Antibody variants against a bacterial plasmid stabilization protein

The surface we are looking at belongs to a bacterial plasmid stabilization protein. It is mostly helical, with a strand along one edge, and it presents an antibody Fv with a hydrophobic patch bordered by acidic and polar side chains. Every structure and every effect on binding described here comes from a computational prediction, not a laboratory measurement.

Here is the target: MKVKIDKSFEKDTKKVKDKKLLAKVADVIEQVQSSENNRGIKNLKKLKGSHNCYRIRVGEYRIGIIIEGEMVEFIRFLPRKNVYDQFP

And here is the starting antibody: VH: QVQLVQSGAEVKKPGASVKVSCKASGYDFINHHVHWVRQAPGQGLEWVGWILPLLDFSFYAQKFRGRVTMTRDTSISTAYMELSRLRSDDTAVYYCARLPYGRAGVSTAYWGRGTLVTVSS VL: QAVLTQPPSVSGAPGQRVTISCTGSSSNIGGGNDVHWYQQLPGTAPKLLIYGNNNRPSGVPDRFSGSKSGTSASLAITGLQAEDEADYYCQSLASGRSSKVFGGGTQLTVL

In silico complex, binder last:
């Protein structure tokens, strides 16, 4: 699938210093780029109440994404507790 | 047009360091891995490592850990590879490349022209 | 060290079919990882020939084909032509998902 990185996602990732967590984020980005459709994306869940909004679980963090056709836009990278309040 | 433009050839003595640059254009630099691959004269391709510019995160082949550092400057869409404590067997052409992610995504790879690094006393 | 093994050389006459093998292990090709193939003409950078085991990029003739089975992959070239004389490399993941590995390369000679 095609990947697009929002500036908010870029800012969220710059706050992270944990190299093990960053390695997991790099793995997720590569997995999405390698996937033909949503079924190829691991740990994916649709968020209720928002159009085309999903999250991907990465340890105690969540990646907030928007999926439109074959385009996946990475919007936020937040702790589990914050994703439902701050994403979208 | 996707382009990867590399810095010019370098001649170094054993024990020195070299820093090769790779300026990307024609695609979203921050969200694609930049690979470094070397080829010694008359030899095959050897993967050195990659950097993901978005995260400023690098992963190196075990052979090069402790001697290689990969960095980037996102403001000028440029990746760098620095190799330290050079030996004569580090003499090679060093390529930067964007490689396929598998069945989806890129239908073609993009390679720089290579940078010849010669290490001789 | 994870290694992809290719024959050092293969040869064929014009119009013939040749195959180039790429033998790995369960930690790379056999782990479900895709195989890519590159052609390298003398003095030039490698060019992507096959990606994702069996897909041809735009501009690559259909006489080039790839396959993967078990721990091995194969590149087939039919209707061999003089311009096919080059070095050929397979590439996949190595131990750990993040590592890449190239085969040792195969020199194809057109007789």
């Amino acid at each position: 699938m095609k990947v697009k990185i929002d500036k908010s996602f870029e800012k969220d990732t710059k706050k992270v210093k944990d190299k093990k967590l960053l390695a997991k984020v790099a793995d997720v980005i590569e997995q999405v780029q390698s996937s033909e459709n949503n079924r190829g994306i691991k740990n994916l869940k649709k968020l209720k109440g928002s159009h085309n909004c999903y999250r991907i679980r990465v340890g105690e963090y969540r990646i907030g994404i928007i999926i439109e056709g074959e385009m996946v836009e990475f919007i936020r990278f937040l702790p589990r507790k914050n994703v439902y309040d701050q994403f979208p | 047009q996707v382009q990867l433009v590399q810095s010019g050839a370098e001649v170094k003595k054993p024990g020195a360091s070299v820093k090769v640059s790779c300026k990307a254009s024609g695609y979203d630099f921050i969200n694609h891995h930049v690979h470094w691959v070397r080829q010694a004269p008359g030899q095959g391709l050897e993967w050195v490592g990659w950097i993901l510019p978005l995260l400023d995160f690098s992963f190196y082949a075990q052979k090069f850990r402790g001697r290689v550092t990969m960095t980037r400057d996102t403001s000028i869409s440029t990746a760098y590879m620095e190799l330290s404590r050079l030996r004569s067997d580090d003499t090679a052409v060093y390529y930067c490349a964007r490689l396929p992610y598998g069945r989806a995504g890129v239908s073609t790879a993009y390679w720089g022209r290579g940078t010849l690094v010669t290490v001789s006393s | 060290q994870a290694v992809l093994t290719q024959p050092p050389s293969v040869s064929g006459a014009p119009g013939q079919r040749v195959t180039i093998s790429c033998t790995g292990s369960s930690s790379n090709i056999g782990g479900g990882n895709d195989v890519h193939w590159y052609q390298q003409l003398p003095g030039t950078a490698p060019k992507l020939l096959i990606y994702g085991n069996n897909n041809r990029p735009s501009g690559v003739p259909d006489r080039f084909s790839g396959s993967k089975s078990g721990t091995s992959a194969s590149l087939a070239i039919t209707g061999l032509q003089a311009e096919d004389e080059a070095d050929y490399y397979c590439q996949s993941l190595a131990s750990g998902r993040s590592s890449k590995v190239f085969g040792g390369g195969t020199q194809l000679t057109v007789l």

Numbering runs sequentially along each chain. Antibody residues are labelled heavy or light, and all others belong to the target.

At the start, heavy L52, L54, L55 and F57 in CDR-H2 cover the hydrophobic patch, including target I5, A23, V25 and A26. CDR-H1 meets the strand, heavy Y101 lies against target E30 and Q33, and light K100 forms a salt bridge with target E30. Each step mutates the best design so far, which we call the parent.

Step 1. What heavy I30T and H32L produce is weaker predicted binding. In the parent's CDR-H1, heavy I30 rests on target I5 and heavy H32 grazes Q33. Threonine offers less hydrophobic surface, which may matter, but the variant cannot be placed reliably on the target, so we have no new contacts to inspect. The parent stays.

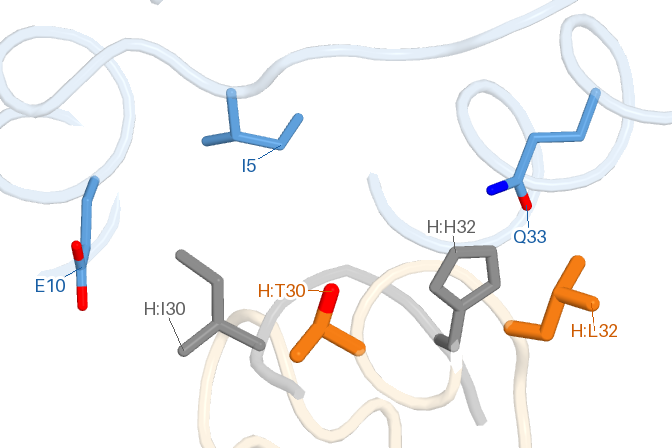
Heavy I30T and H32L near target I5, E10 and Q33, with old side chains gray, new ones orange and target residues blue. Throughout, dashed lines are the polar contacts of just the one model drawn; the text counts only contacts that most of the models share.

Step 2. We look next at heavy V106N with light R97G. The predicted call: enhanced binding. In CDR-H3, the asparagine brushes target K2, where valine had no stable contact. In CDR-L3, a faint contact with target D27 gives way to one with E30, and elsewhere heavy I30 leaves I5. These marginal changes do not explain the gain. Both mutations go forward.

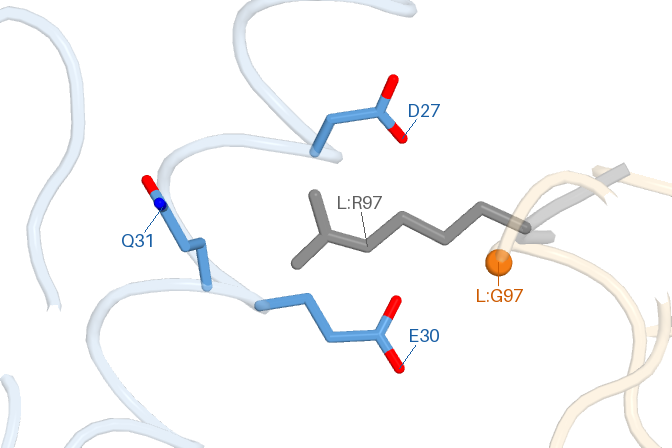
Light R97G beside target D27, E30 and Q31.

Step 3. It is heavy Y101F and A104K that concern us here: predicted binding worsens sharply. The tyrosine lies on target E30 and Q33, with a backbone hydrogen bond to S34, while the alanine skims that same helix end. The variant has no trustworthy pose. Losing a hydroxyl or introducing a long, charged side chain could be responsible, and we keep neither change.

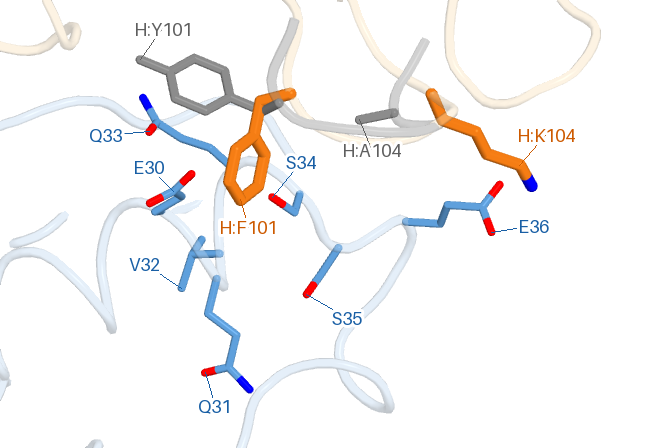
Heavy Y101F and A104K, laid onto the earlier design's pose, near target E30, Q33, S34 and E36.

Step 4. The binder is altered by heavy F57H and light S98L, and its predicted grip is greatly loosened. The parent's phenylalanine covers target L22 and A23, and its serine hydrogen bonds to D27. No dependable pose emerges, but both swaps look mismatched: a more polar ring for a hydrophobic patch, and a hydrocarbon for a carboxylate. Both are dropped.

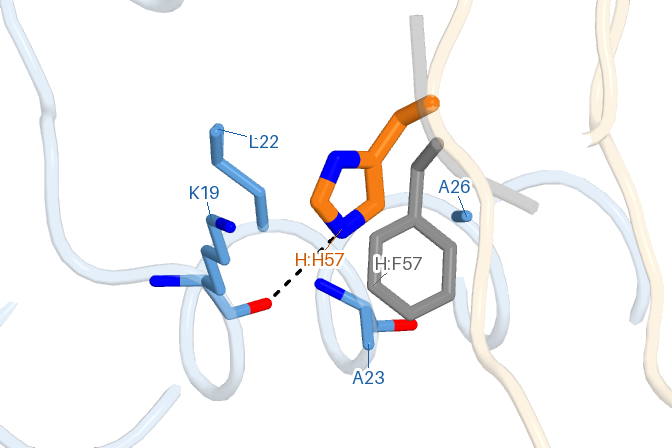
Heavy F57H beside target K19, L22, A23 and A26.

Step 5. What heavy Y101L and A104V yield in the model is weaker binding. The leucine sits on target Q33 and S34, without the tyrosine's E30 contact or backbone hydrogen bond. The valine presses on target S34, S35 and E36, more closely than alanine did. The added packing apparently does not compensate, though we cannot separate the two effects. The parent stands.

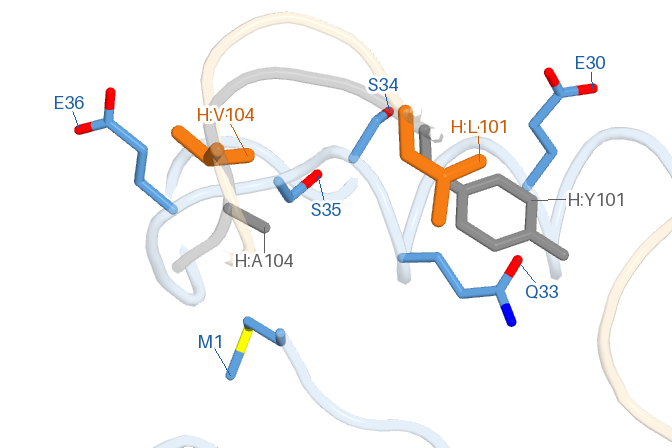
Heavy Y101L and A104V near target E30, Q33, S34, S35 and E36.

Step 6. Now we look at heavy N31I with F57V. The predicted call: greatly enhanced binding. Heavy 31 keeps its backbone hydrogen bond to target Q33 but loses I5, and valine covers L22 and A23 as phenylalanine did. Heavy H33 gains a hydrogen bond to the target A26 backbone, and heavy A104 settles on S34. Meanwhile heavy L54 leaves F9, and heavy Y101 loses its bond to S34. Perhaps the smaller valine lets the loops seat differently, but the credit belongs to the pair, which we carry forward.

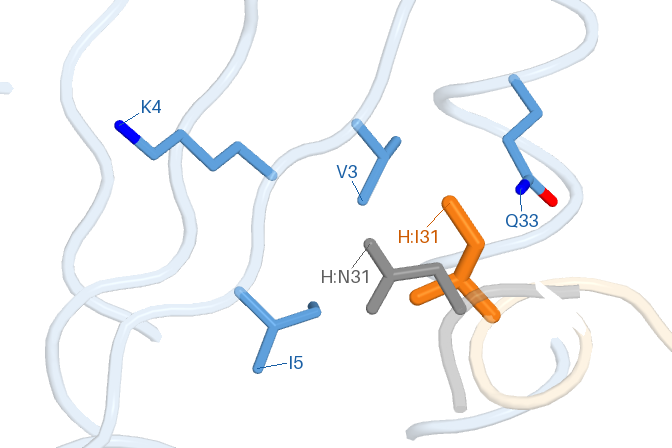
Heavy N31I beside target V3, I5 and Q33.

Step 7. It is heavy H33N and light N33Y whose consequences come next: predicted binding holds. The heavy asparagine gives up histidine's bond to target A26 and only grazes E30, while heavy I31 picks up I5. Light 33 has no lasting target contact in either form. The histidine's bond seems dispensable here, but without a gain the parent remains.

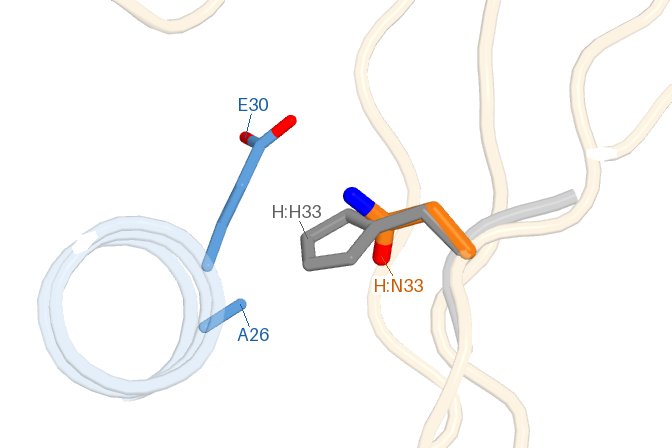
Heavy H33N beside target A26 and E30.

Step 8. The antibody takes on heavy L55M and light S98D, and its modelled grip loosens. Methionine covers target T13, V25 and A26 just as leucine does. Aspartate, however, replaces a hydrogen bond to target D27 with a nearby negative charge. Repulsion is the likelier explanation, and we set the pair aside.

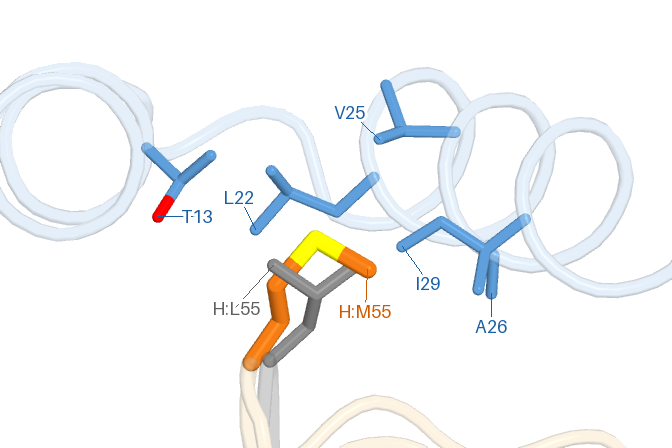
Heavy L55M among target T13, V25 and A26.

Step 9. What heavy V57M and R103H produce is much weaker predicted binding. Methionine reaches target K19 as well as L22 and A23, while heavy 103 stays peripheral. Heavy I31 and L54 gain packing, but heavy W50 comes off target A26, and the hydrogen bonds from heavy H33 to A26 and heavy Y101 to Q33 disappear. The longer side chain may unsettle the centre of the interface. We keep the parent.

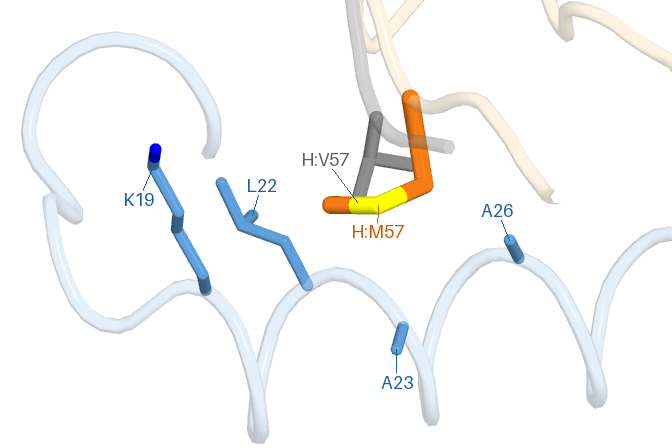
Heavy V57M beside target K19, L22 and A23.

Step 10. Consider heavy H33S with L52D. The predicted call: sharply reduced binding. Serine loses the bond to target A26 and most of the contact with E30, and light S98 lets go of D27. Aspartate still lies against target A26, but burying a charge on a methyl group, close to acidic residues, is probably costly. Neither mutation is retained.

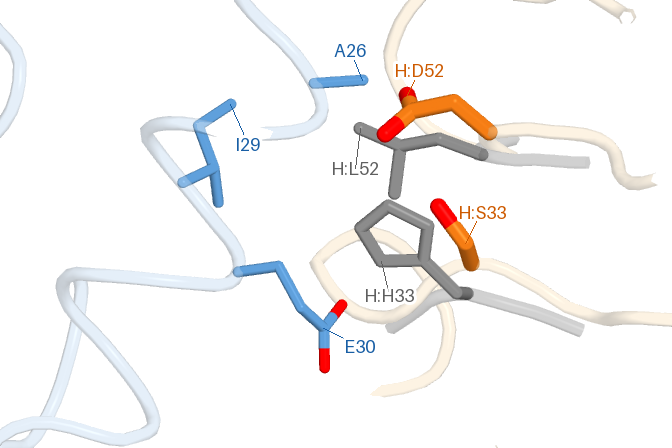
Heavy H33S and L52D near target A26, I29 and E30.

Step 11. It is heavy Y101Q and R103H that we follow here: computed binding holds. Glutamine preserves the hydrogen bond to target Q33 and the packing on Q33 and S34, though not on E30. The histidine merely skims E36. So an aromatic ring seems optional at heavy 101, and the tolerance of heavy R103H points toward the methionine in step 9. The parent is unchanged.

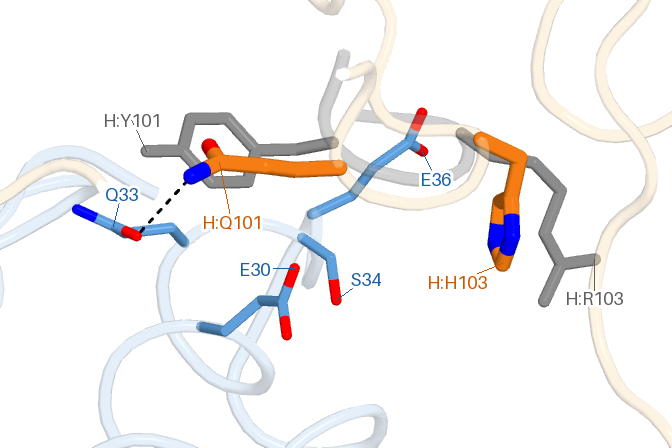
Heavy Y101Q and R103H near target E30, Q33, S34 and E36.

Step 12. The binder is altered by heavy V57Y and Y101Q, and its predicted grip is much loosened. Tyrosine extends to target K19, and glutamine now rests only on S34. Heavy W50 loses its packing on target A26, while heavy H33 and light S98 lose their hydrogen bonds. Since this glutamine was just tolerated, bulk at heavy 57 is again the suspect. We stay with the parent.

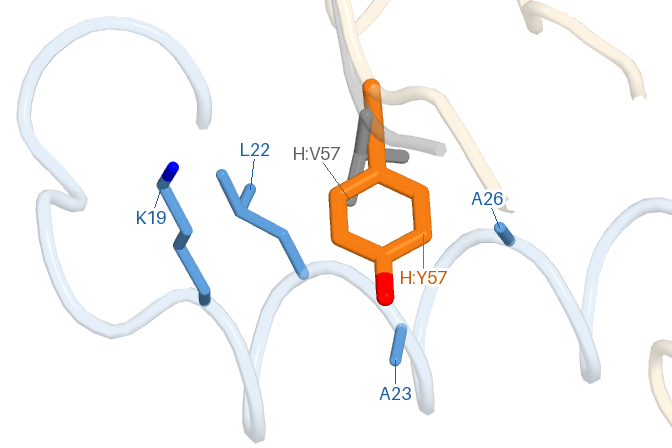
Heavy V57Y beside target K19, L22 and A23.

Step 13. What light A94E and K100R give us is essentially unaltered predicted binding. Light 94 makes no persistent target contact before or after, and arginine takes over lysine's salt bridge to target E30. Either positive side chain appears to serve, even though heavy H33 and Y101 lose hydrogen bonds. The parent continues.

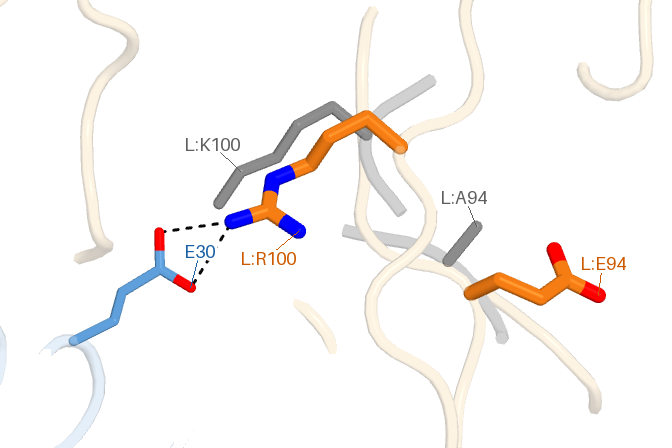
Light K100R and A94E with target E30.

Step 14. We turn to heavy I31L with W50V. The predicted call: greatly reduced binding. Leucine adds packing on target V3 and I5, but valine falls short of A26, which tryptophan covered. Heavy Y101 also loses its hold on target Q33. Plausibly, extra contact at the edge cannot make up for a gap in the middle. Both mutations are discarded.

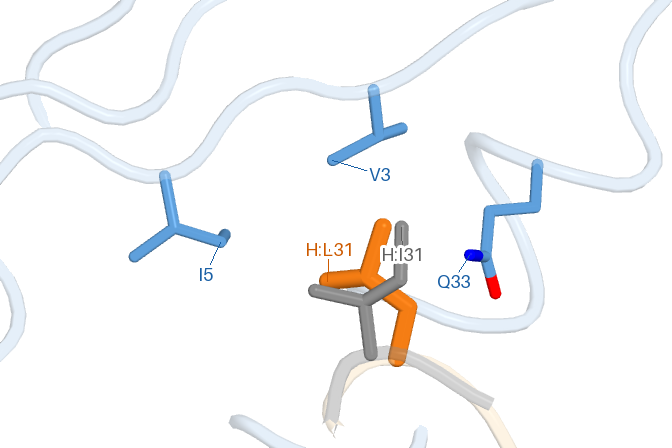
Heavy I31L beside target V3, I5 and Q33.

Step 15. It is heavy L55I and G102L whose effects we see here: predicted binding worsens greatly. Isoleucine keeps leucine's partners and adds target L22, and heavy 102 goes from brushing S34 to a backbone hydrogen bond with it. The contacts do not account for the loss. Isoleucine's branching may fit poorly, or CDR-H3 may need glycine's flexibility. The parent stays.

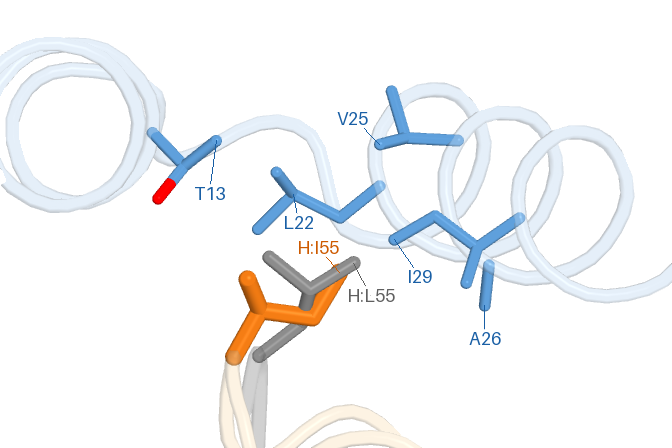
Heavy L55I among target T13, L22, V25 and A26.

Step 16. The antibody takes on heavy H32Y and Y101L, and its predicted grip tightens. The new tyrosine lies against target Q33, which histidine only grazed. Leucine keeps the packing on target E30, Q33 and S34, although its predecessor's hydrogen bond to Q33 goes, as does that from heavy H33 to A26. Fuller packing around Q33 may outweigh those losses. Heavy Y101L also appeared in the weaker variant of step 5, so its company seems to matter. Both mutations are kept.

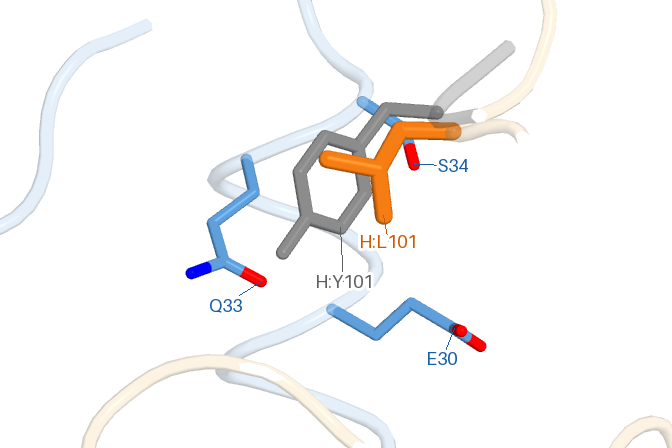
Heavy Y101L beside target E30, Q33 and S34.

That gives us the best design of the series, predicted to bind far better than the start and with a confidently modelled interface. It carries heavy N31I, H32Y, F57V, Y101L and V106N, plus light R97G.

Here is its sequence: VH: QVQLVQSGAEVKKPGASVKVSCKASGYDFIIYHVHWVRQAPGQGLEWVGWILPLLDVSFYAQKFRGRVTMTRDTSISTAYMELSRLRSDDTAVYYCARLPLGRAGNSTAYWGRGTLVTVSS VL: QAVLTQPPSVSGAPGQRVTISCTGSSSNIGGGNDVHWYQQLPGTAPKLLIYGNNNRPSGVPDRFSGSKSGTSASLAITGLQAEDEADYYCQSLASGGSSKVFGGGTQLTVL

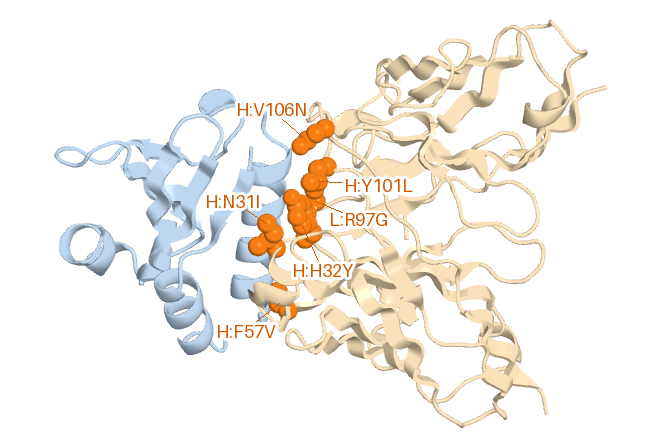
The whole final complex, target pale blue and binder pale orange, with side chains that differ from the start as orange spheres.

So what does this target want? At the centre, the predictions favor a hydrophobic CDR-H2: tryptophan at heavy 50 and leucines at heavy 52 and 55 around target A26, heavy L54 on I5 and E10, and a compact valine at heavy 57 over L22 and A23. At the helix end, they favor packing around target Q33 and S34 from heavy Y32, L101 and a small A104, with a backbone hydrogen bond from heavy I31. Along the acidic rim, they favor a neutral hydrogen bond donor at light 98 for target D27, and lysine or arginine at light 100 for E30.

Because the mutations came in pairs, the cautions are inferences. The predictions lean against negative charge at heavy 52 or light 98, bulk at heavy 57 or 104, a small residue at heavy 50, and replacing heavy L55 and G102 together. They favor preserving the fit around target A26 over adding contacts at the edges.